Scientist: The target is a DJ-1/PfpI domain-containing protein from Mycoplasma todarodis, possibly just one domain of it: MNVGGDMKNIAILVADGFEDTELIGAIDFWTREEIDFDLISIHNKKEVKGSYFAKIDTIPIDGINFDNYEHLFIPGGKSGVHFQNFNRTTEIILDFYNKNKGVFAICAAPLLLHQANILKDKTFTCWPGLNLPKSTNSECEISGNVITGRDYLSTISFAKEVSKYIKK

The starting nanobody, numbered sequentially along its chain, is: QVQLQESGGGLVQAGGSLRLSCAASGSISSIYNMGWYRQAPGKQRELVAVIFGSDTDYADSVKGRFTISRDNAKNTVYLQMDSLRPEDTAVYYCNANTLTEGVSSYWGQGTQVTVSS

Colleague: All structures and effects here are computed, not measured by experiment.

Scientist: The first variant edits the binder's CDR3 with Asn97Arg and Gly102Tyr. Asn97 lies against target Gln84 and hydrogen-bonds to target Asn85, while Gly102 grazes target Gln115. What happens?

Colleague: The pair is predicted to be very harmful. The nanobody docks differently, with Arg97 against target Asn131 and Tyr102 hydrogen-bonded to target Lys78. These larger side chains may not fit the original arrangement.

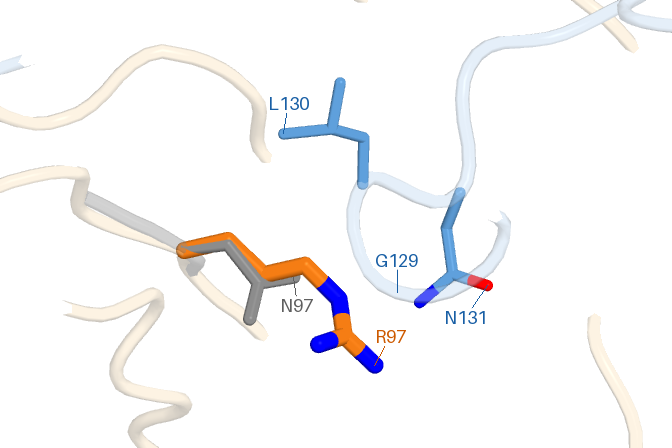
Asn97Arg is overlaid near target Leu130 and Asn131, with the old side chain gray, the new one orange and the target blue. Each close-up shows one of several predicted models, with close polar atoms joined by dashes; a bond that most other predictions lack is treated as absent in the text.

Scientist: What about Leu99Tyr and Ser105Lys in CDR3? Leu99 rests on target Leu111, and Ser105 hydrogen-bonds to target Asn85.

Colleague: Binding is far less likely, by the model. Tyr99 keeps Leu111 and adds a backbone hydrogen bond to target His114, while Lys105 bonds to the target's Gln84 backbone. Those contacts don't explain the loss.

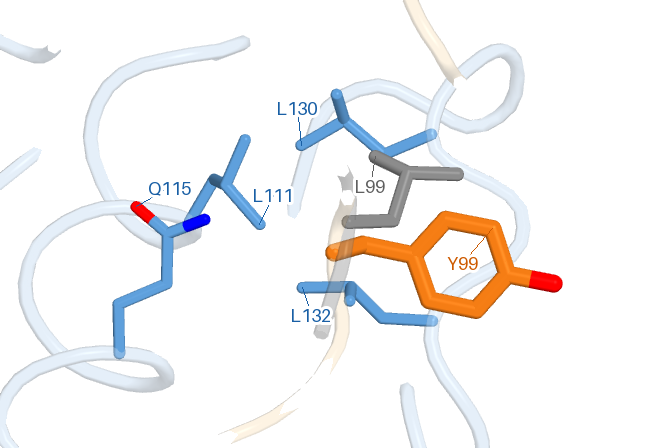
Leu99Tyr is shown with target Leu111, Gln115 and Leu130.

Scientist: And Tyr32Ala with Leu99Met? Tyr32, in CDR1, covers target Leu111 and Leu130, and Leu99 shares Leu111.

Colleague: That is predicted to be very harmful. Met99 still reaches Leu111, but Ala32 makes no lasting contact, probably leaving this hydrophobic patch poorly covered.

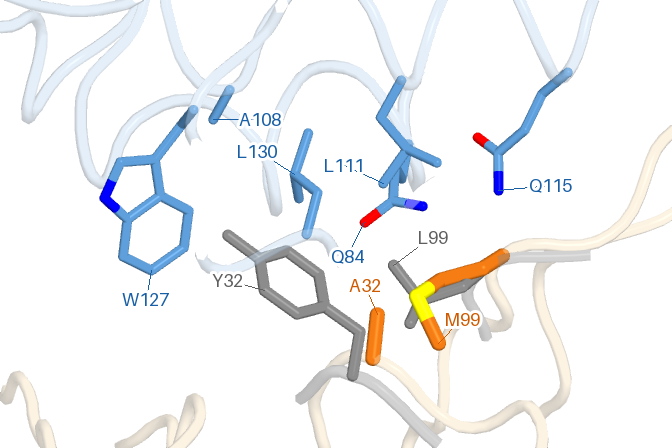
Tyr32Ala and Leu99Met appear with target Leu111, Trp127 and Leu130.

Scientist: Asn97Thr and Ser105Val replace two hydrogen-bond partners of target Asn85. How do they fare?

Colleague: The variant is much less likely to bind, by the model, and has no reliable placement. Threonine is shorter than asparagine and valine's side chain cannot hydrogen-bond, so Asn85 may be left unsatisfied.

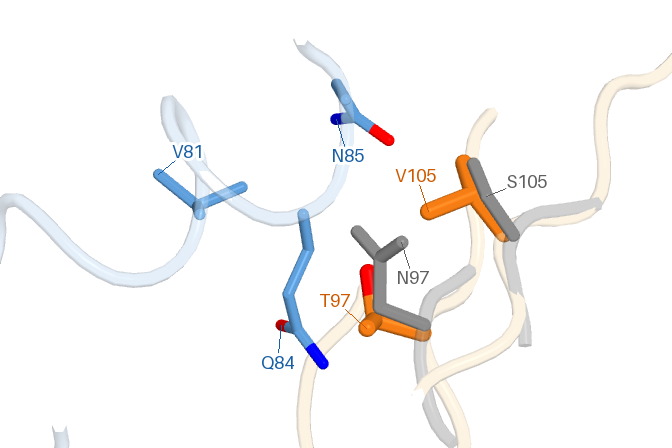
Asn97Thr and Ser105Val are overlaid on the earlier pose near target Gln84 and Asn85.

Scientist: Consider Ile28Thr in CDR1 and Ser54Gly in CDR2. Neither original residue consistently touches the target.

Colleague: Together they are predicted to be very harmful, and the docking becomes uncertain. Contacts offer no explanation, though these residues might support the loops' shapes.

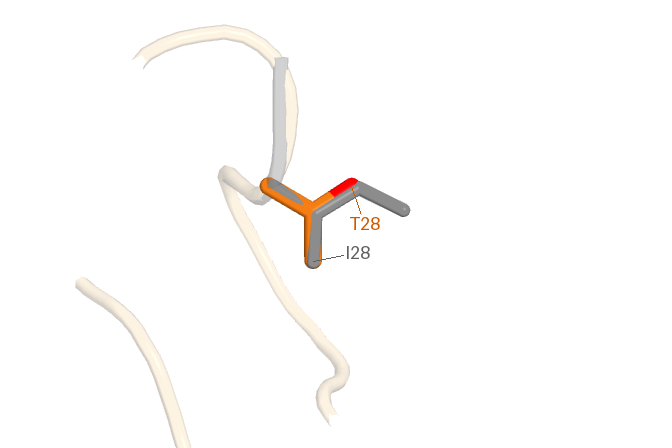
Ile28Thr is overlaid on the earlier pose, with no target residue close enough to draw.

Scientist: What of Asn95Leu and Leu99Trp? Asn95, at the base of CDR3, hydrogen-bonds to target Asn85, and Leu99 meets target Leu111.

Colleague: Binding becomes much less likely, by the model, with no trustworthy complex. Leucine cannot supply that hydrogen bond, and tryptophan may be too bulky.

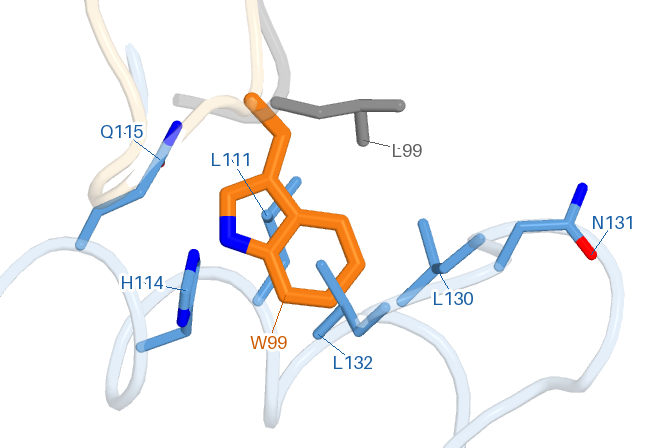
Leu99Trp is overlaid on the earlier pose near target Leu111, His114 and Leu130.

Scientist: Take Asn97His and Leu99Phe, which replace contacts with target Gln84, Asn85 and Leu111.

Colleague: These are predicted to be very harmful. The binder repositions, with His97 bonding to target Asn131 and Phe99 against target Gly80, Ala108, Leu111 and Leu130. That broader packing apparently cannot replace the original arrangement.

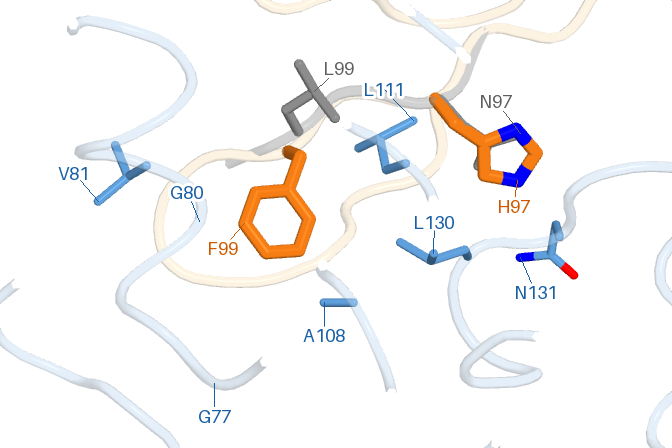
Asn97His and Leu99Phe are overlaid near target Ala108, Leu111, Leu130 and Asn131.

Scientist: How about Tyr32Gln and Thr100Ser? Tyr32 covers the two target leucines, and the backbone of Thr100, in CDR3, bonds to target Gln115.

Colleague: This variant is less likely to bind, by the model. Ser100 keeps the backbone bond, but Gln32 only brushes the leucines. Binder Thr98 loses its bond to target Gln84, while binder Leu99 gains one to target His114. A polar amide probably suits the leucines less than a ring does.

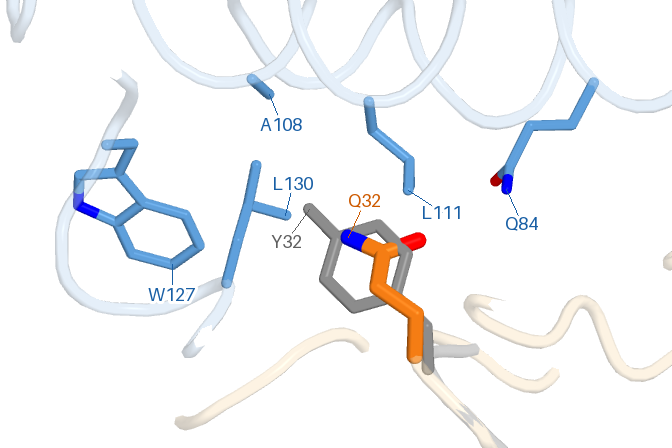
Tyr32Gln is shown with target Gln84, Leu111 and Leu130.

Scientist: And Tyr32Gln with Asn97Thr, changing the residues facing those leucines and target Gln84 and Asn85?

Colleague: The combination is predicted to be very harmful, and no dependable binding position emerges. It may weaken the hydrophobic and polar anchors at once.

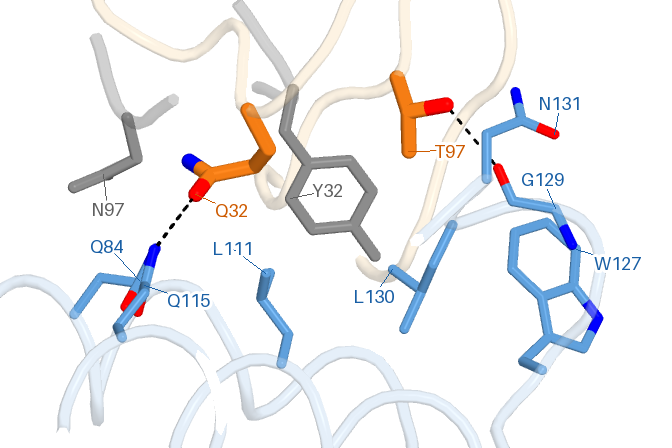
Tyr32Gln and Asn97Thr appear with target Gln84, Leu111 and Leu130.

Scientist: Another variant pairs Asp57Thr with Leu99Phe. Asp57, in CDR2, lies against target Lys78, and Leu99 against target Leu111.

Colleague: It is less likely to bind, by the model. The docking shifts, taking Thr57 to target Pro133, while Phe99 again spans target Gly80, Ala108, Leu111 and Leu130. Losing a negative charge near the lysine may contribute, as may the ring drawing the loop elsewhere.

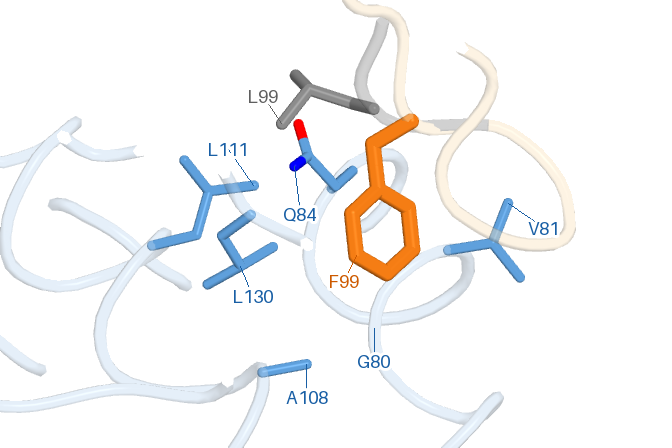
Leu99Phe is overlaid near target Gly80, Ala108, Leu111 and Leu130.

Scientist: What do Asn95His and Thr100Ser do? The originals hydrogen-bond to target Asn85 and Gln115, respectively.

Colleague: They are predicted to be very harmful. In an altered orientation, His95 has no stable contact and Ser100 skims target Lys78 and Val81. Ser100 keeps its bond in the Tyr32Gln variant, so histidine is the likelier cause.

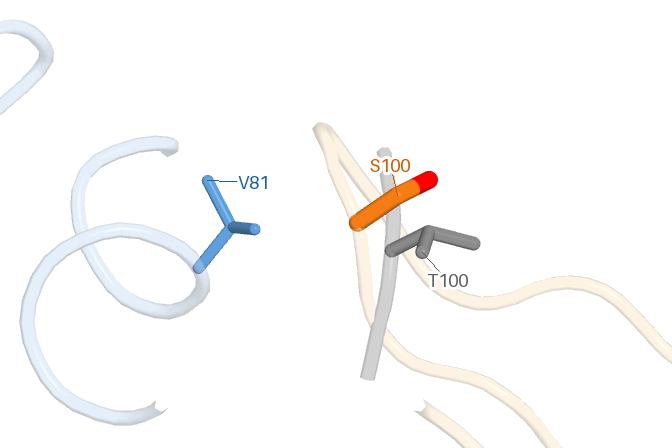
Thr100Ser is overlaid near target Val81.

Scientist: What about Tyr32Val and Asn33Thr in CDR1? Tyr32 covers the target leucines, while Asn33 touches target Val81 and hydrogen-bonds to target Gln84.

Colleague: Binding is far less likely, by the model, and the placement is unresolved. Both shorter, branched side chains may fail to reach their partners.

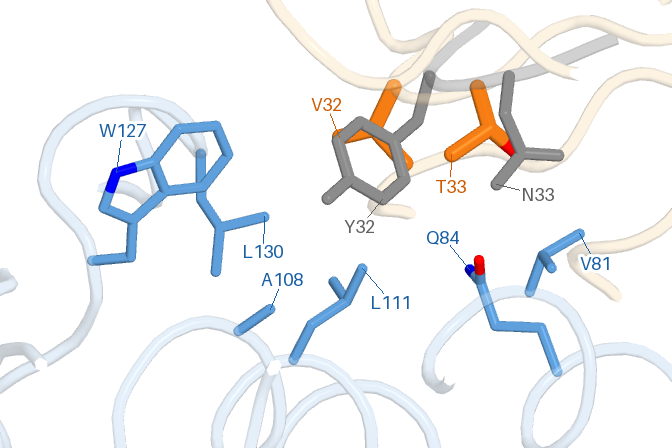
Tyr32Val and Asn33Thr appear with target Val81, Gln84, Leu111 and Leu130.

Scientist: Consider Asp57Gly and Thr98Tyr. Asp57 meets target Lys78, and the backbone of Thr98, in CDR3, bonds to target Gln84 and Gln115.

Colleague: That pairing is predicted to be very harmful. The nanobody sits differently, with Gly57 just reaching target Pro133 and Tyr98 holding no contact. A bulky ring might keep the backbone from approaching the glutamines.

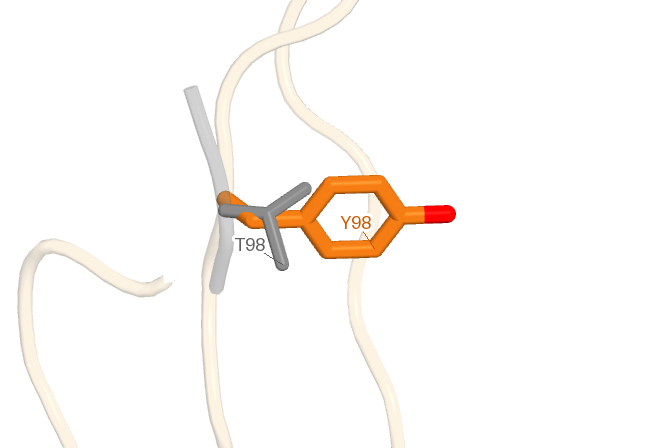
Thr98Tyr is shown in an overlay, with no target residue close enough to draw.

Scientist: And Ser104Gly with Ser105Asn in CDR3? Ser104 grazes target Gln115, and Ser105 hydrogen-bonds to target Asn85.

Colleague: These are predicted to be helpful, and the variant becomes the current lead. Gly104 still grazes Gln115, and Asn105 only brushes target Gln84 and Asn85. Elsewhere, the backbone of binder Leu99 gains a bond to target His114, and binder Gly102 bonds backbone to backbone with Gln115. The loop may settle more snugly, though neither edit can be credited alone.

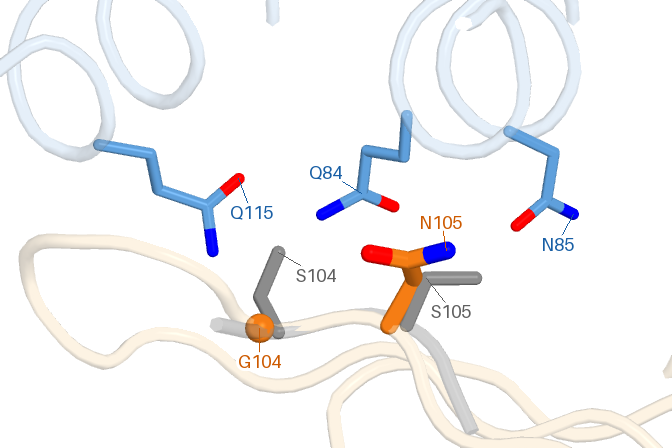
Ser104Gly and Ser105Asn appear with target Gln84, Asn85 and Gln115.

Scientist: On that lead, what about Asn33Val and Leu99Tyr? Asn33 contacts target Val81 and Gln84, and Leu99 contacts target Leu111 and His114.

Colleague: The variant is much less likely to bind, by the model, with no convincing docking. Valine cannot provide the hydrogen bond to Gln84, and tyrosine may crowd the site.

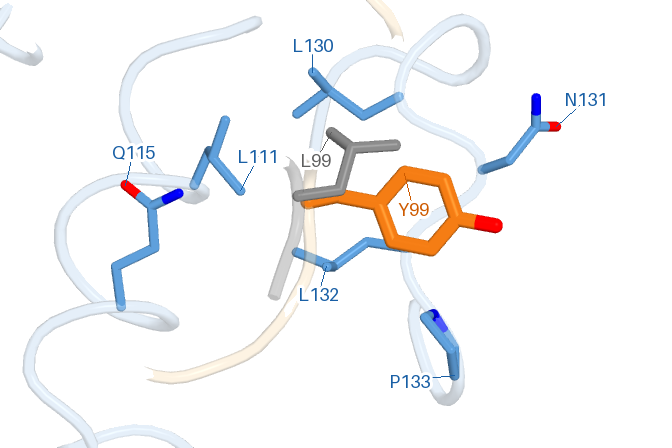
Leu99Tyr is shown with target Leu111, Gln115 and Leu130.

Scientist: How do Tyr32Phe and Glu101Tyr compare with the current lead? Tyr32 covers the target leucines, and Glu101, in CDR3, rests on target His114.

Colleague: They are predicted to be harmful. Phe32 keeps both leucines and adds target Trp127, while Tyr101 keeps His114 and adds target Asn117. The contacts don't explain it, though the lost hydroxyl or charge could matter.

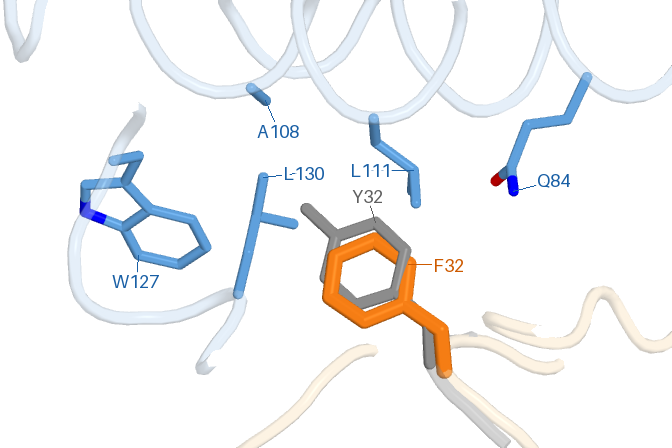
Tyr32Phe is shown with target Leu111, Trp127 and Leu130.

Scientist: Take Tyr32Met and Gly102Asn. Tyr32 sits on the target leucines, and Gly102's backbone bonds to target Gln115 and Asn117.

Colleague: Binding is far less likely, by the model, and no credible complex forms. Methionine lacks the ring's flat face, and the loop may need a backbone shape that glycine adopts most easily.

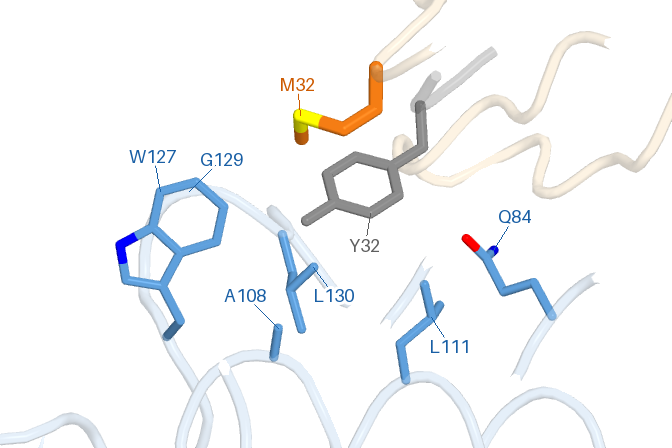
Tyr32Met is shown with target Leu111, Trp127 and Leu130.

Scientist: What about Phe52Ile and Leu99Ile? Phe52, in CDR2, lies against target Lys78, while Leu99 touches target Leu111 and bonds through its backbone to target His114.

Colleague: The pair is predicted to be helpful and becomes the current lead. Both isoleucines keep those contacts, so the contacts don't explain the gain. Either might fit more closely, against the lysine's hydrocarbon stem or against Leu111.

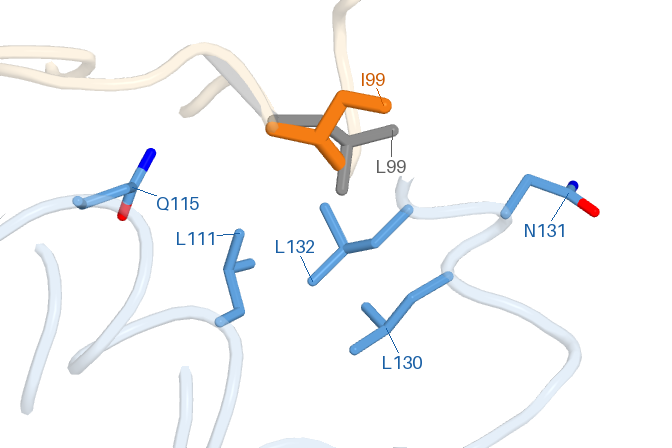
Leu99Ile is shown with target Leu111, Gln115 and Leu130.

Scientist: Which design is best overall?

Colleague: That one, carrying Phe52Ile, Leu99Ile, Ser104Gly and Ser105Asn. It has a confidently predicted interface and is more likely to bind than the start, by the model: QVQLQESGGGLVQAGGSLRLSCAASGSISSIYNMGWYRQAPGKQRELVAVIIGSDTDYADSVKGRFTISRDNAKNTVYLQMDSLRPEDTAVYYCNANTITEGVGNYWGQGTQVTVSS

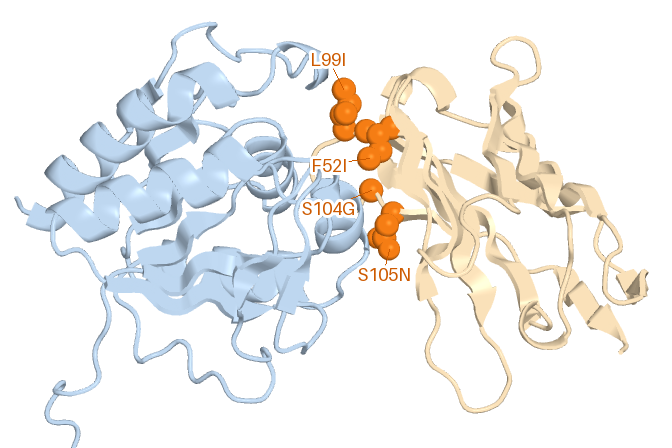
The final complex shows the target in pale blue, the binder in pale orange and the changed side chains as orange spheres.

Scientist: So what does this target want from a binder?

Colleague: The predictions favor covering the target's hydrophobic Leu111, Trp127 and Leu130 with binder Tyr32, helped at Leu111 by a compact aliphatic residue such as Ile99. Target Gln84 and Asn85, on a helix, suit small hydrogen-bonding amides: binder Asn33, Asn95 and Asn97, with framework Tyr37. CDR3 positions 98 to 102 should keep their backbone against target His114, Gln115 and Asn117, with glycine at 102 and the Gly104 and Asn105 pair nearby. Binder Ile52 and Asp57 meet target Lys78, and framework Asp60 forms a salt bridge with target Lys49.

The predictions disfavor replacing Tyr32 or those anchoring asparagines, removing the acid at 57, and putting aromatic rings at 98, 99, 101 or 102. Because every edit comes with a partner, these single-position preferences remain inferences.